A surface that mixes charged and greasy side chains poses a double problem for a binder: it must cover the nonpolar parts without stripping water from charges it cannot compensate. The helical site considered here, where acidic and basic residues lie among aliphatic and aromatic ones, belongs to a lysozyme inhibitor LprI N-terminal domain-containing protein from Methylobacteriaceae. The binder is a nanobody of 118 residues. Every structure and change in binding described here is computed rather than measured.

Target sequence: MRYRRSLAALLLALPSAAPAAEGTCARDLLVAQSSQRVAIDRLEALGDNEADRCRGWRQHVDTMRRAATVYGRCLTGQERAERLAQVQGSEREFGELLRTRCRGK

Starting nanobody: QVQLVESGGGLVQAGGSLRLSCAASGSVSIIKIMGWYRQAPGKERELVAAIKVYLGTTYYADSVKGRFTISRDNAKNTVYLQMNSLKPEDTAVYYCAAKLFVDDKLYWGQGTQVTVSS

Predicted complex (target, then binder):
């Protein structure tokens, strides 16, 4: 005499957390960190030629943006906050240099 | 824009120690090098120590090697000059300076007095 039409209401009403891209994060983090080192070396190697500087700063902004995507997706907690602050700050500030010093480039 | 604020200067006896601090603010991500210059009365301003912000590479003038250490706190955008075994000839105004990736211009702090009495 017991009908359990339990409305399996447990469905996941909240599929909130985007699934982590687990299979690739370990590799992607290593690549992002290596790319940051390479980007710094590239900035340090730039000379006084303005076209080369503008190209180098654009490459730097692109690298920081890609690293931010990886760190935002693959890290959590304080480490994510610190890494994002670093690369997003650099992206923003070098992006401003591009806008003010690299017209048409 | 980059702003530099020094602190930590003062009066100390010969053989003593001081630690100078320089906090950077503004567009700190485009700072390439931070360092310390000093100027004694009647003398030209001279480079004392420097650090490449991203690479960590350091430079010291010969007169301070082994006594002074430059270091950086990445989280605070602050560089330090630890000055040990101070001598009267170290008496000077010490200036923080920064060089940016954008040009060869140096950006200066206000300076802090260091006086070493014998």
């Amino acid at each position: 005499m017991r009908y359990r039409r339990s409305l399996a209401a447990l469905l996941l009403a909240l599929p909130s957390a985007a699934p982590a891209a687990e299979g690739t994060c370990a590799r992607d983090l290593l690549v992002a960190q290596s790319s940051q080192r390479v980007a710094i070396d590239r900035l340090e190697a730039l000379g006084d030629n303005e076209a080369d500087r503008c190209r180098g700063w654009r490459q730097h902004v692109d690298t920081m943006r890609r690293a931010a995507t990886v760190y935002g997706r693959c890290l959590t907690g304080q480490e994510r906050a610190e890494r994002l602050a670093q690369v997003q700050g650099s992206e923003r500030e070098f992006g401003e240099l591009l806008r003010t010093r690299c017209r048409g480039k | 824009q980059v702003q530099l604020v020094e602190s930590g200067g003062g009066l100390v006896q010969a053989g003593g120690s001081l630690r100078l601090s320089c906090a950077a603010s503004g567009s700190v991500s485009i700072i390439k090098i931070m360092g310390w210059y000093r100027q004694a009365p009647g003398k030209e301003r001279e480079l004392v120590a420097a650090i490449k912000v991203y690479l960590g590479t350091t430079y010291y003038a010969d007169s301070v090697k082994g006594r002074f250490t430059i270091s950086r706190d990445n989280a605070k955008n602050t560089v330090y000059l630890q000055m040990n075994s101070l001598k009267p000839e170290d008496t000077a105004v010490y200036y923080c300076a920064a060089k940016l990736f954008v040009d060869d211009k140096l950006y200066w702090g206000q300076g802090t007095q260091v006086t070493v009495s014998s």

Numbering is sequential along each chain, not an antibody scheme. Mutations are always in the binder, and each mutant is compared with its parent, the best design so far. In the starting complex, CDR1 lies along target S90, E93, F94 and L97, while CDR2 meets target I40 and E44. CDR3 inserts F101 against target L43, E44 and F94, with V102 alongside.

The first mutation is S to L at position 27, in CDR1, where the serine only grazes target E93. There is reason to expect that it weakens binding. The leucine rests against E93, and binder K32 gains a salt bridge to target E44. These contacts do not explain the loss, though a large hydrocarbon may be a poor neighbor for a carboxylate.

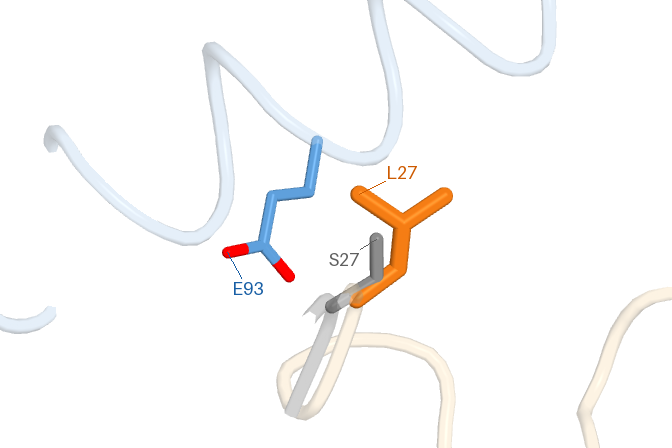
S to L at position 27 beside target E93, with the old side chain gray, the new one orange and target residues blue. Each close-up shows one of several predicted models, with close polar atoms joined by dashes; the description keeps to bonds found in a majority of the models.

The next mutant combines S to H at position 29 with L to K at position 55. The CDR1 serine touches target S90 and hydrogen-bonds to E93 through both side chain and backbone, while the CDR2 leucine leans on target E44. This variant is predicted to be better able to bind, and it becomes the parent. H29 keeps the backbone bond and extends to target Q86 and G89, and the backbone of binder I30 now bonds to E93. K55 adds contact with target I40 and a salt bridge to D41. Broader coverage or charge pairing could be responsible; this mutant cannot separate them.

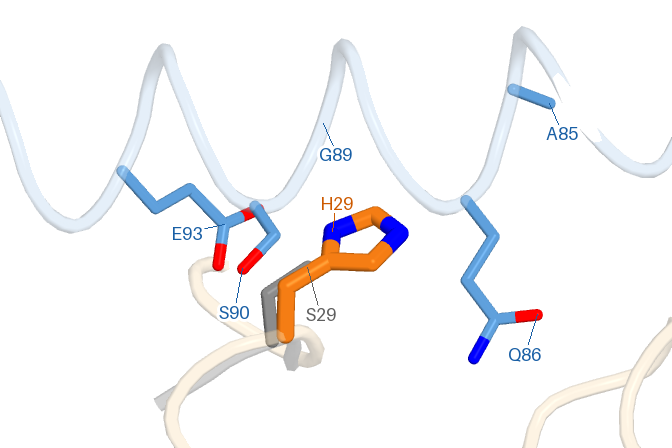
S to H at position 29, with target A85, Q86, G89, S90 and E93.

H to T at position 29 replaces the ring that spans target Q86, G89, S90 and E93. The predicted consequence is greatly weakened binding. Threonine hydrogen-bonds to E93 but no longer reaches Q86 or G89, and the backbone bond from binder I30 disappears. Covering this stretch of helix probably matters more than offering a hydroxyl.

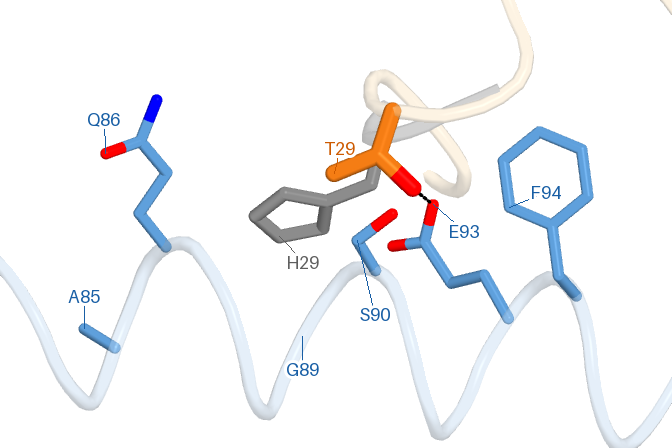
H to T at position 29, with target A85, Q86, G89, S90, E93 and F94.

S to A at position 27 removes the hydroxyl from the serine at the fringe of target E93. When it is introduced, modelled binding is essentially unchanged, and the parent stays. Alanine sits against E93. Taken with the leucine result, this suggests that small size counts for more here than polarity.

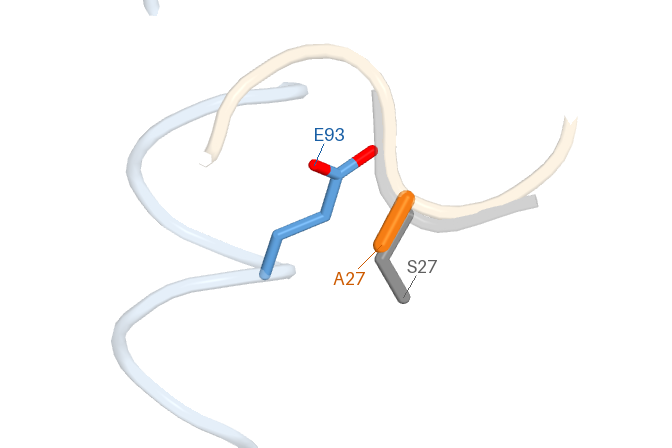
S to A at position 27, with target E93.

I to V at position 30 shortens a CDR1 residue that lies against target E93, F94 and L97 and bonds to E93 through its backbone. Predicted affinity holds, and isoleucine is kept. Valine loses the bond but touches the same residues, so a smaller branched hydrocarbon seems adequate for this patch.

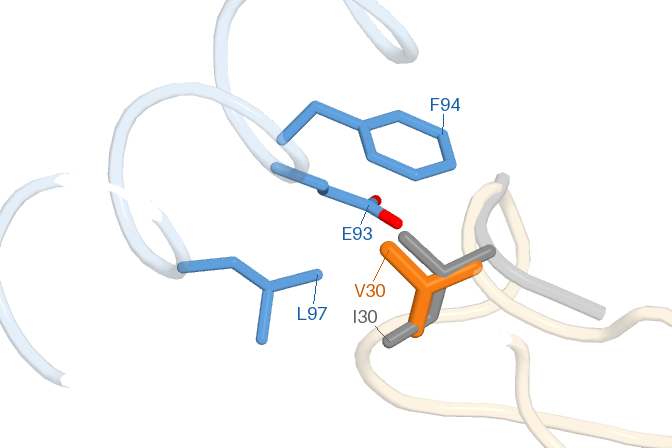
I to V at position 30, with target E93, F94 and L97.

K to T at position 55 removes the lysine that touches target I40 and E44 and pairs with D41. There is reason to expect binding that is neither stronger nor weaker, so the parent stands. Threonine touches only E44. Elsewhere, binder V102 trades target W57 for R101, and binder K32 leaves E44. The salt bridge appears dispensable, which points to H29 as the likelier source of the earlier gain.

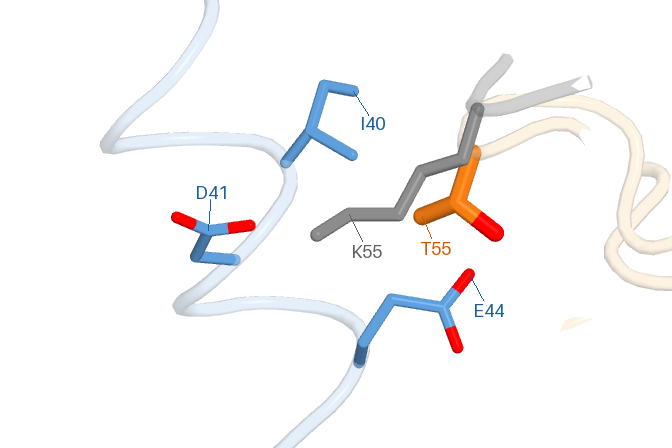
K to T at position 55, with target I40, D41 and E44.

F to M at position 101 exchanges the CDR3 ring lodged against target L43, E44 and F94 for a flexible chain. The variant is predicted to be less able to bind. Methionine retains L43 and F94 but loses E44. A flat, rigid ring probably fills this space better and gives up less freedom on binding.

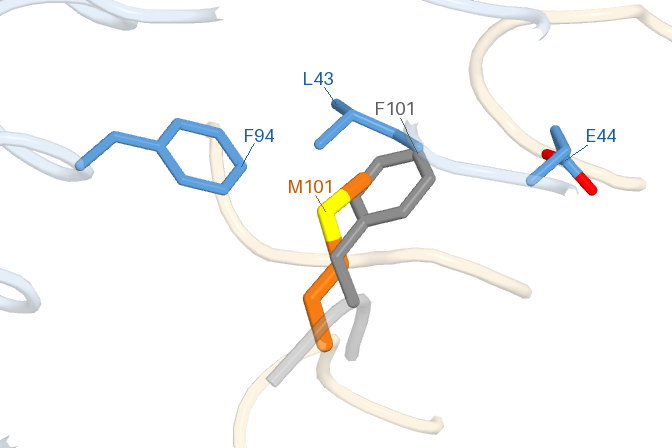
F to M at position 101, with target L43, E44 and F94.

K to F at position 55 comes together with D to G at position 103. The lysine contacts target I40, D41 and E44, whereas the CDR3 aspartate has no lasting partner. The computed consequence is weakened binding. Phenylalanine touches the same residues without a salt bridge, and glycine just brushes target R53. The ring may shield acidic groups from water, or glycine may loosen the loop; neither mutation can be singled out.

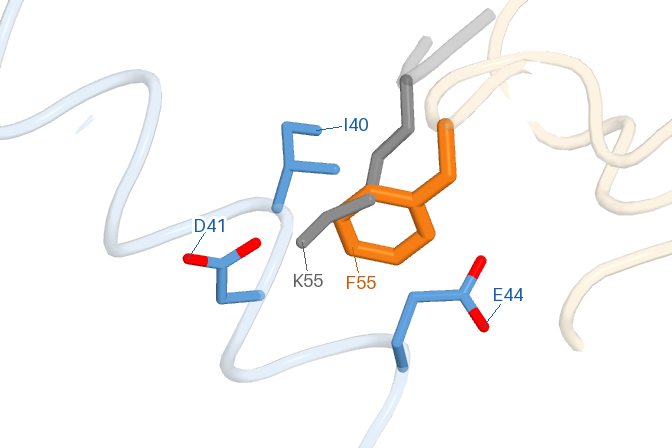
K to F at position 55, with target I40, D41 and E44.

Another mutant pairs V to A at position 28 with I to V at position 30. Both original CDR1 residues bond to target E93 through the backbone, and the isoleucine also lies against E93, F94 and L97. With these mutations in the parent, predicted binding is severely weakened. Yet all those contacts survive. Since valine at position 30 is tolerated alone, suspicion falls on A28, by itself or in combination. The V28 side chain may support the shape of the loop.

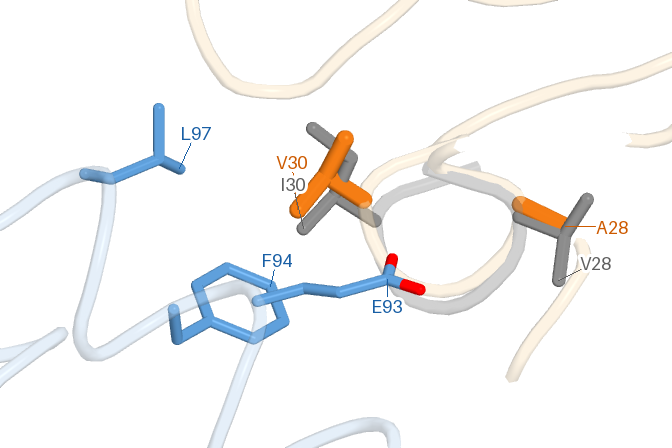
V to A at position 28 and I to V at position 30, with target E93, F94 and L97.

V to D at position 28 places a charge on a residue whose backbone bonds to target E93. Predicted affinity falls sharply. The aspartate makes no steady contact, and the binder shifts: H29 leaves target Q86, G89 and S90, binder Y54 moves to target E93 and F94, and binder K52 settles against target E44. As with alanine, losing the valine may unsettle CDR1, and repulsion from E93 could add to the cost.

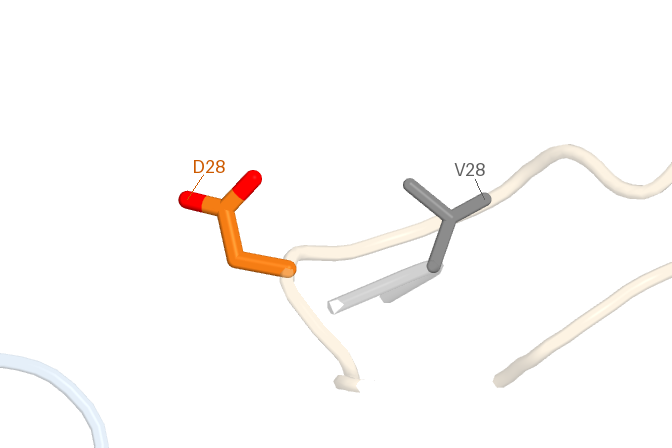
V to D at position 28, with the old binder laid onto the new pose and no target residue near enough to draw.

K to M at position 55 keeps a long side chain but removes the charge from the residue that meets target I40, D41 and E44. There is reason to expect little change in binding, and lysine remains. Methionine touches only E44. As with threonine, the salt bridge seems worth little, perhaps because exposed ion pairs must compete with water.

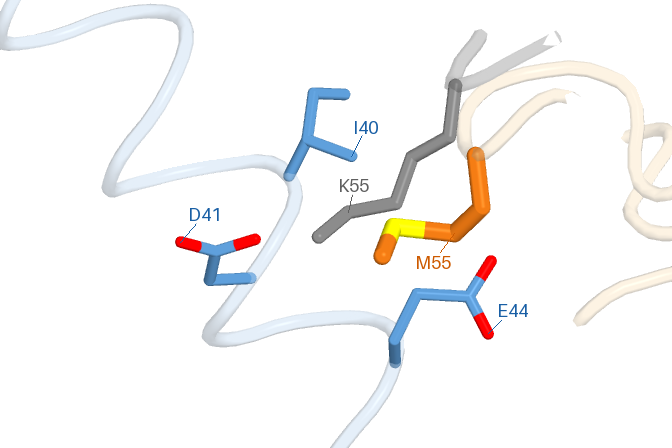
K to M at position 55, with target I40, D41 and E44.

G to M at position 26 adds a side chain at the start of CDR1, where glycine makes glancing contact with target E93. This variant is predicted to be far less able to bind. Methionine finds no stable partner, and the backbone bond from binder I30 to E93 is lost. The loop may need a backbone conformation that only glycine adopts easily.

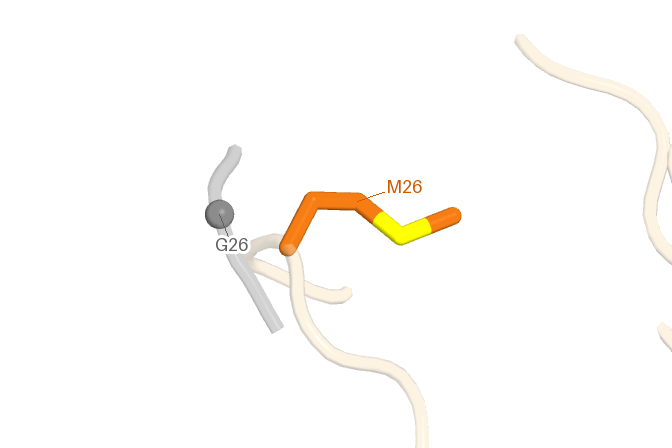
G to M at position 26, with no target residue near enough to draw.

D to S at position 103 neutralizes the CDR3 aspartate that has no lasting contact with the target. The expected consequence is preserved binding, and the parent is retained. Serine is equally unengaged, so the charge here appears unimportant.

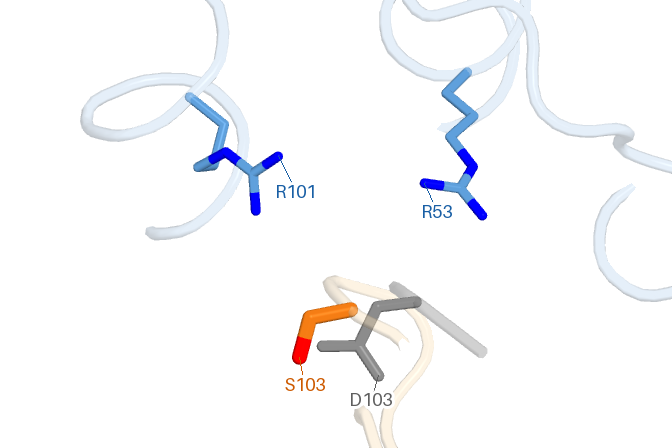
D to S at position 103, with target R53 and R101.

Y to I at position 54 replaces the CDR2 ring that rests on target I40. When it enters the parent, computed binding stays about the same, and tyrosine is kept. Isoleucine also meets I40, while binder V102 swaps target W57 for R101 and binder K32 leaves target E44. Nonpolar contact seems sufficient, with or without a ring.

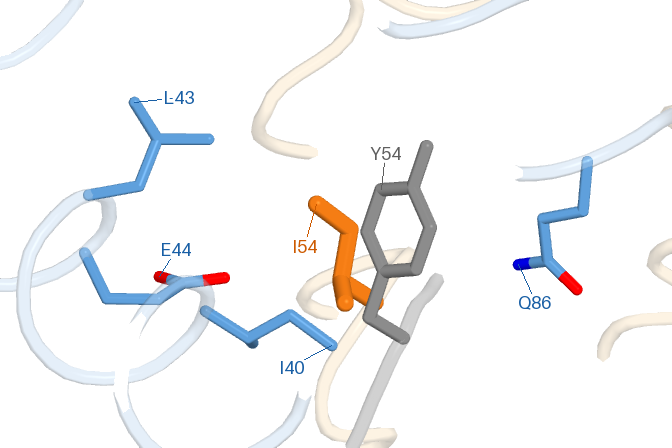
Y to I at position 54, with target I40, L43, E44 and Q86.

K to D at position 32 reverses the charge of a CDR1 residue lying against target E44. Predicted affinity rises, and this mutant becomes the parent. The aspartate sits near the like charge of E44, and binder F101 gains contact with target I40. Charge pairing with the target does not explain the result. Removing the lysine may let F101 settle better, or ease repulsion with binder K52 and K55.

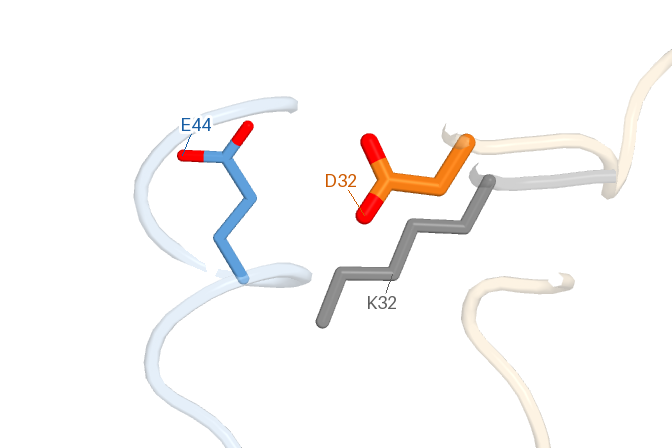
K to D at position 32, with target E44.

H to F at position 29 changes the ring that covers target Q86, G89, S90 and E93 and hydrogen-bonds to E93. There is reason to expect binding of about equal strength, so histidine stays. Phenylalanine covers the same residues and keeps only the backbone bond. Set beside threonine, it suggests that a broad ring is what this position needs, particularly over a glycine, which leaves the helix surface open.

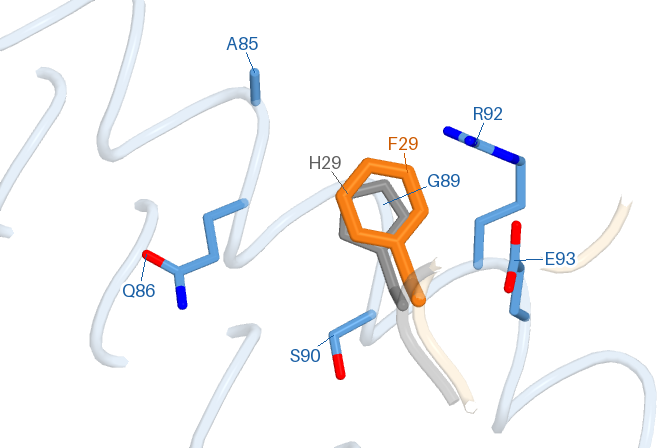
H to F at position 29, with target A85, Q86, G89, S90, R92 and E93.

F to Y at position 101 adds a hydroxyl to the ring now touching target I40, L43 and F94. The variant is predicted to be just as able to bind, and the parent is unchanged. Tyrosine keeps these contacts, while binder Y54 gains target Q36 and binder K55 loses I40. Together with the methionine result, this supports a preference for an aromatic ring.

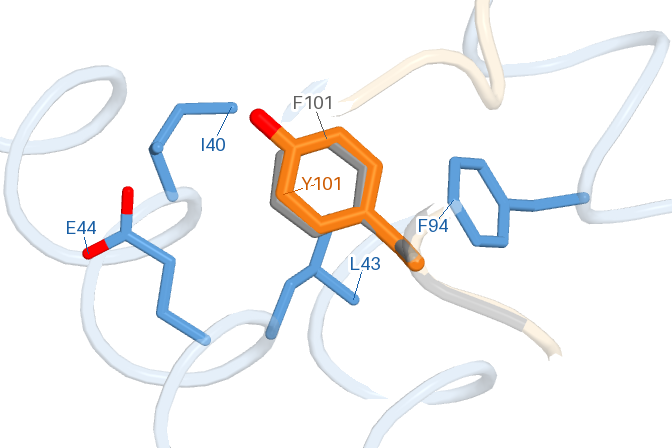
F to Y at position 101, with target I40, L43, E44 and F94.

V to S at position 102 puts a small polar residue in place of the CDR3 valine that contacts target W57 and L97. The predicted consequence is strengthened binding, and the mutation is carried forward. Serine keeps both contacts and adds a backbone hydrogen bond to target R101. Binder I30 gains contact with L97, while binder F101 loses I40. The smaller, unbranched side chain may allow the backbone to approach the arginine.

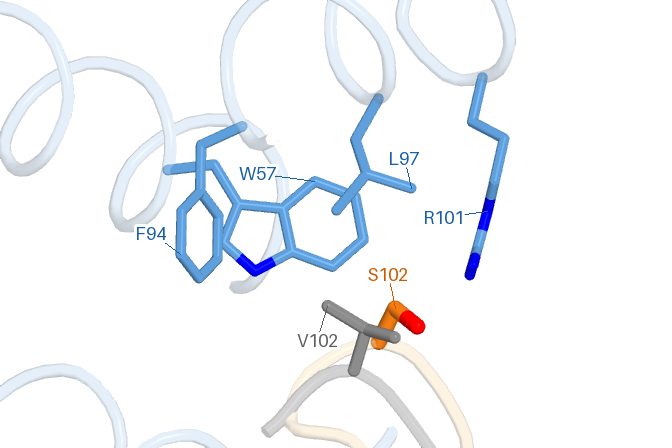
V to S at position 102, with target W57, F94, L97 and R101.

This last mutant is the best design, carrying H29, D32, K55 and S102. It is predicted to bind far better than the starting nanobody, with a confidently modelled interface.

Final nanobody: QVQLVESGGGLVQAGGSLRLSCAASGSVHIIDIMGWYRQAPGKERELVAAIKVYKGTTYYADSVKGRFTISRDNAKNTVYLQMNSLKPEDTAVYYCAAKLFSDDKLYWGQGTQVTVSS

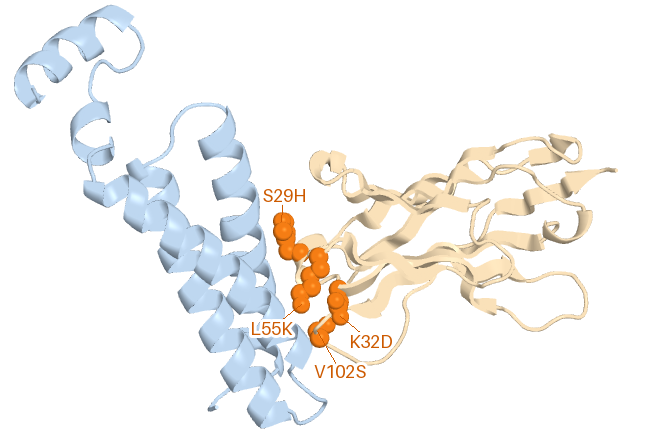
The final complex, with the target pale blue, the binder pale orange and side chains that differ from the start as orange spheres.

The predictions favor a binder whose CDR1 backbone hydrogen-bonds to target E93, with glycine at position 26, a small residue at 27 and valine at 28. Position 29 is best served by a ring, histidine or phenylalanine, spread over target Q86, G89 and S90. The nonpolar surface around target L43, F94 and L97 suits isoleucine or valine at position 30 and phenylalanine or tyrosine at 101. Serine is favored over valine at 102, beside target W57 and R101.

Charge is a less reliable guide. Binder K52 pairs with target E44 and binder D104 with target R53, but neither is tested by mutation. The salt bridges from position 55 appear optional, and aspartate is preferred to lysine at 32 despite the acid nearby. Positions 54 and 103 also tolerate some change. What the predictions discourage is bulk at 26 or 27, alanine or aspartate at 28, and loss of the ring at 29 or 101.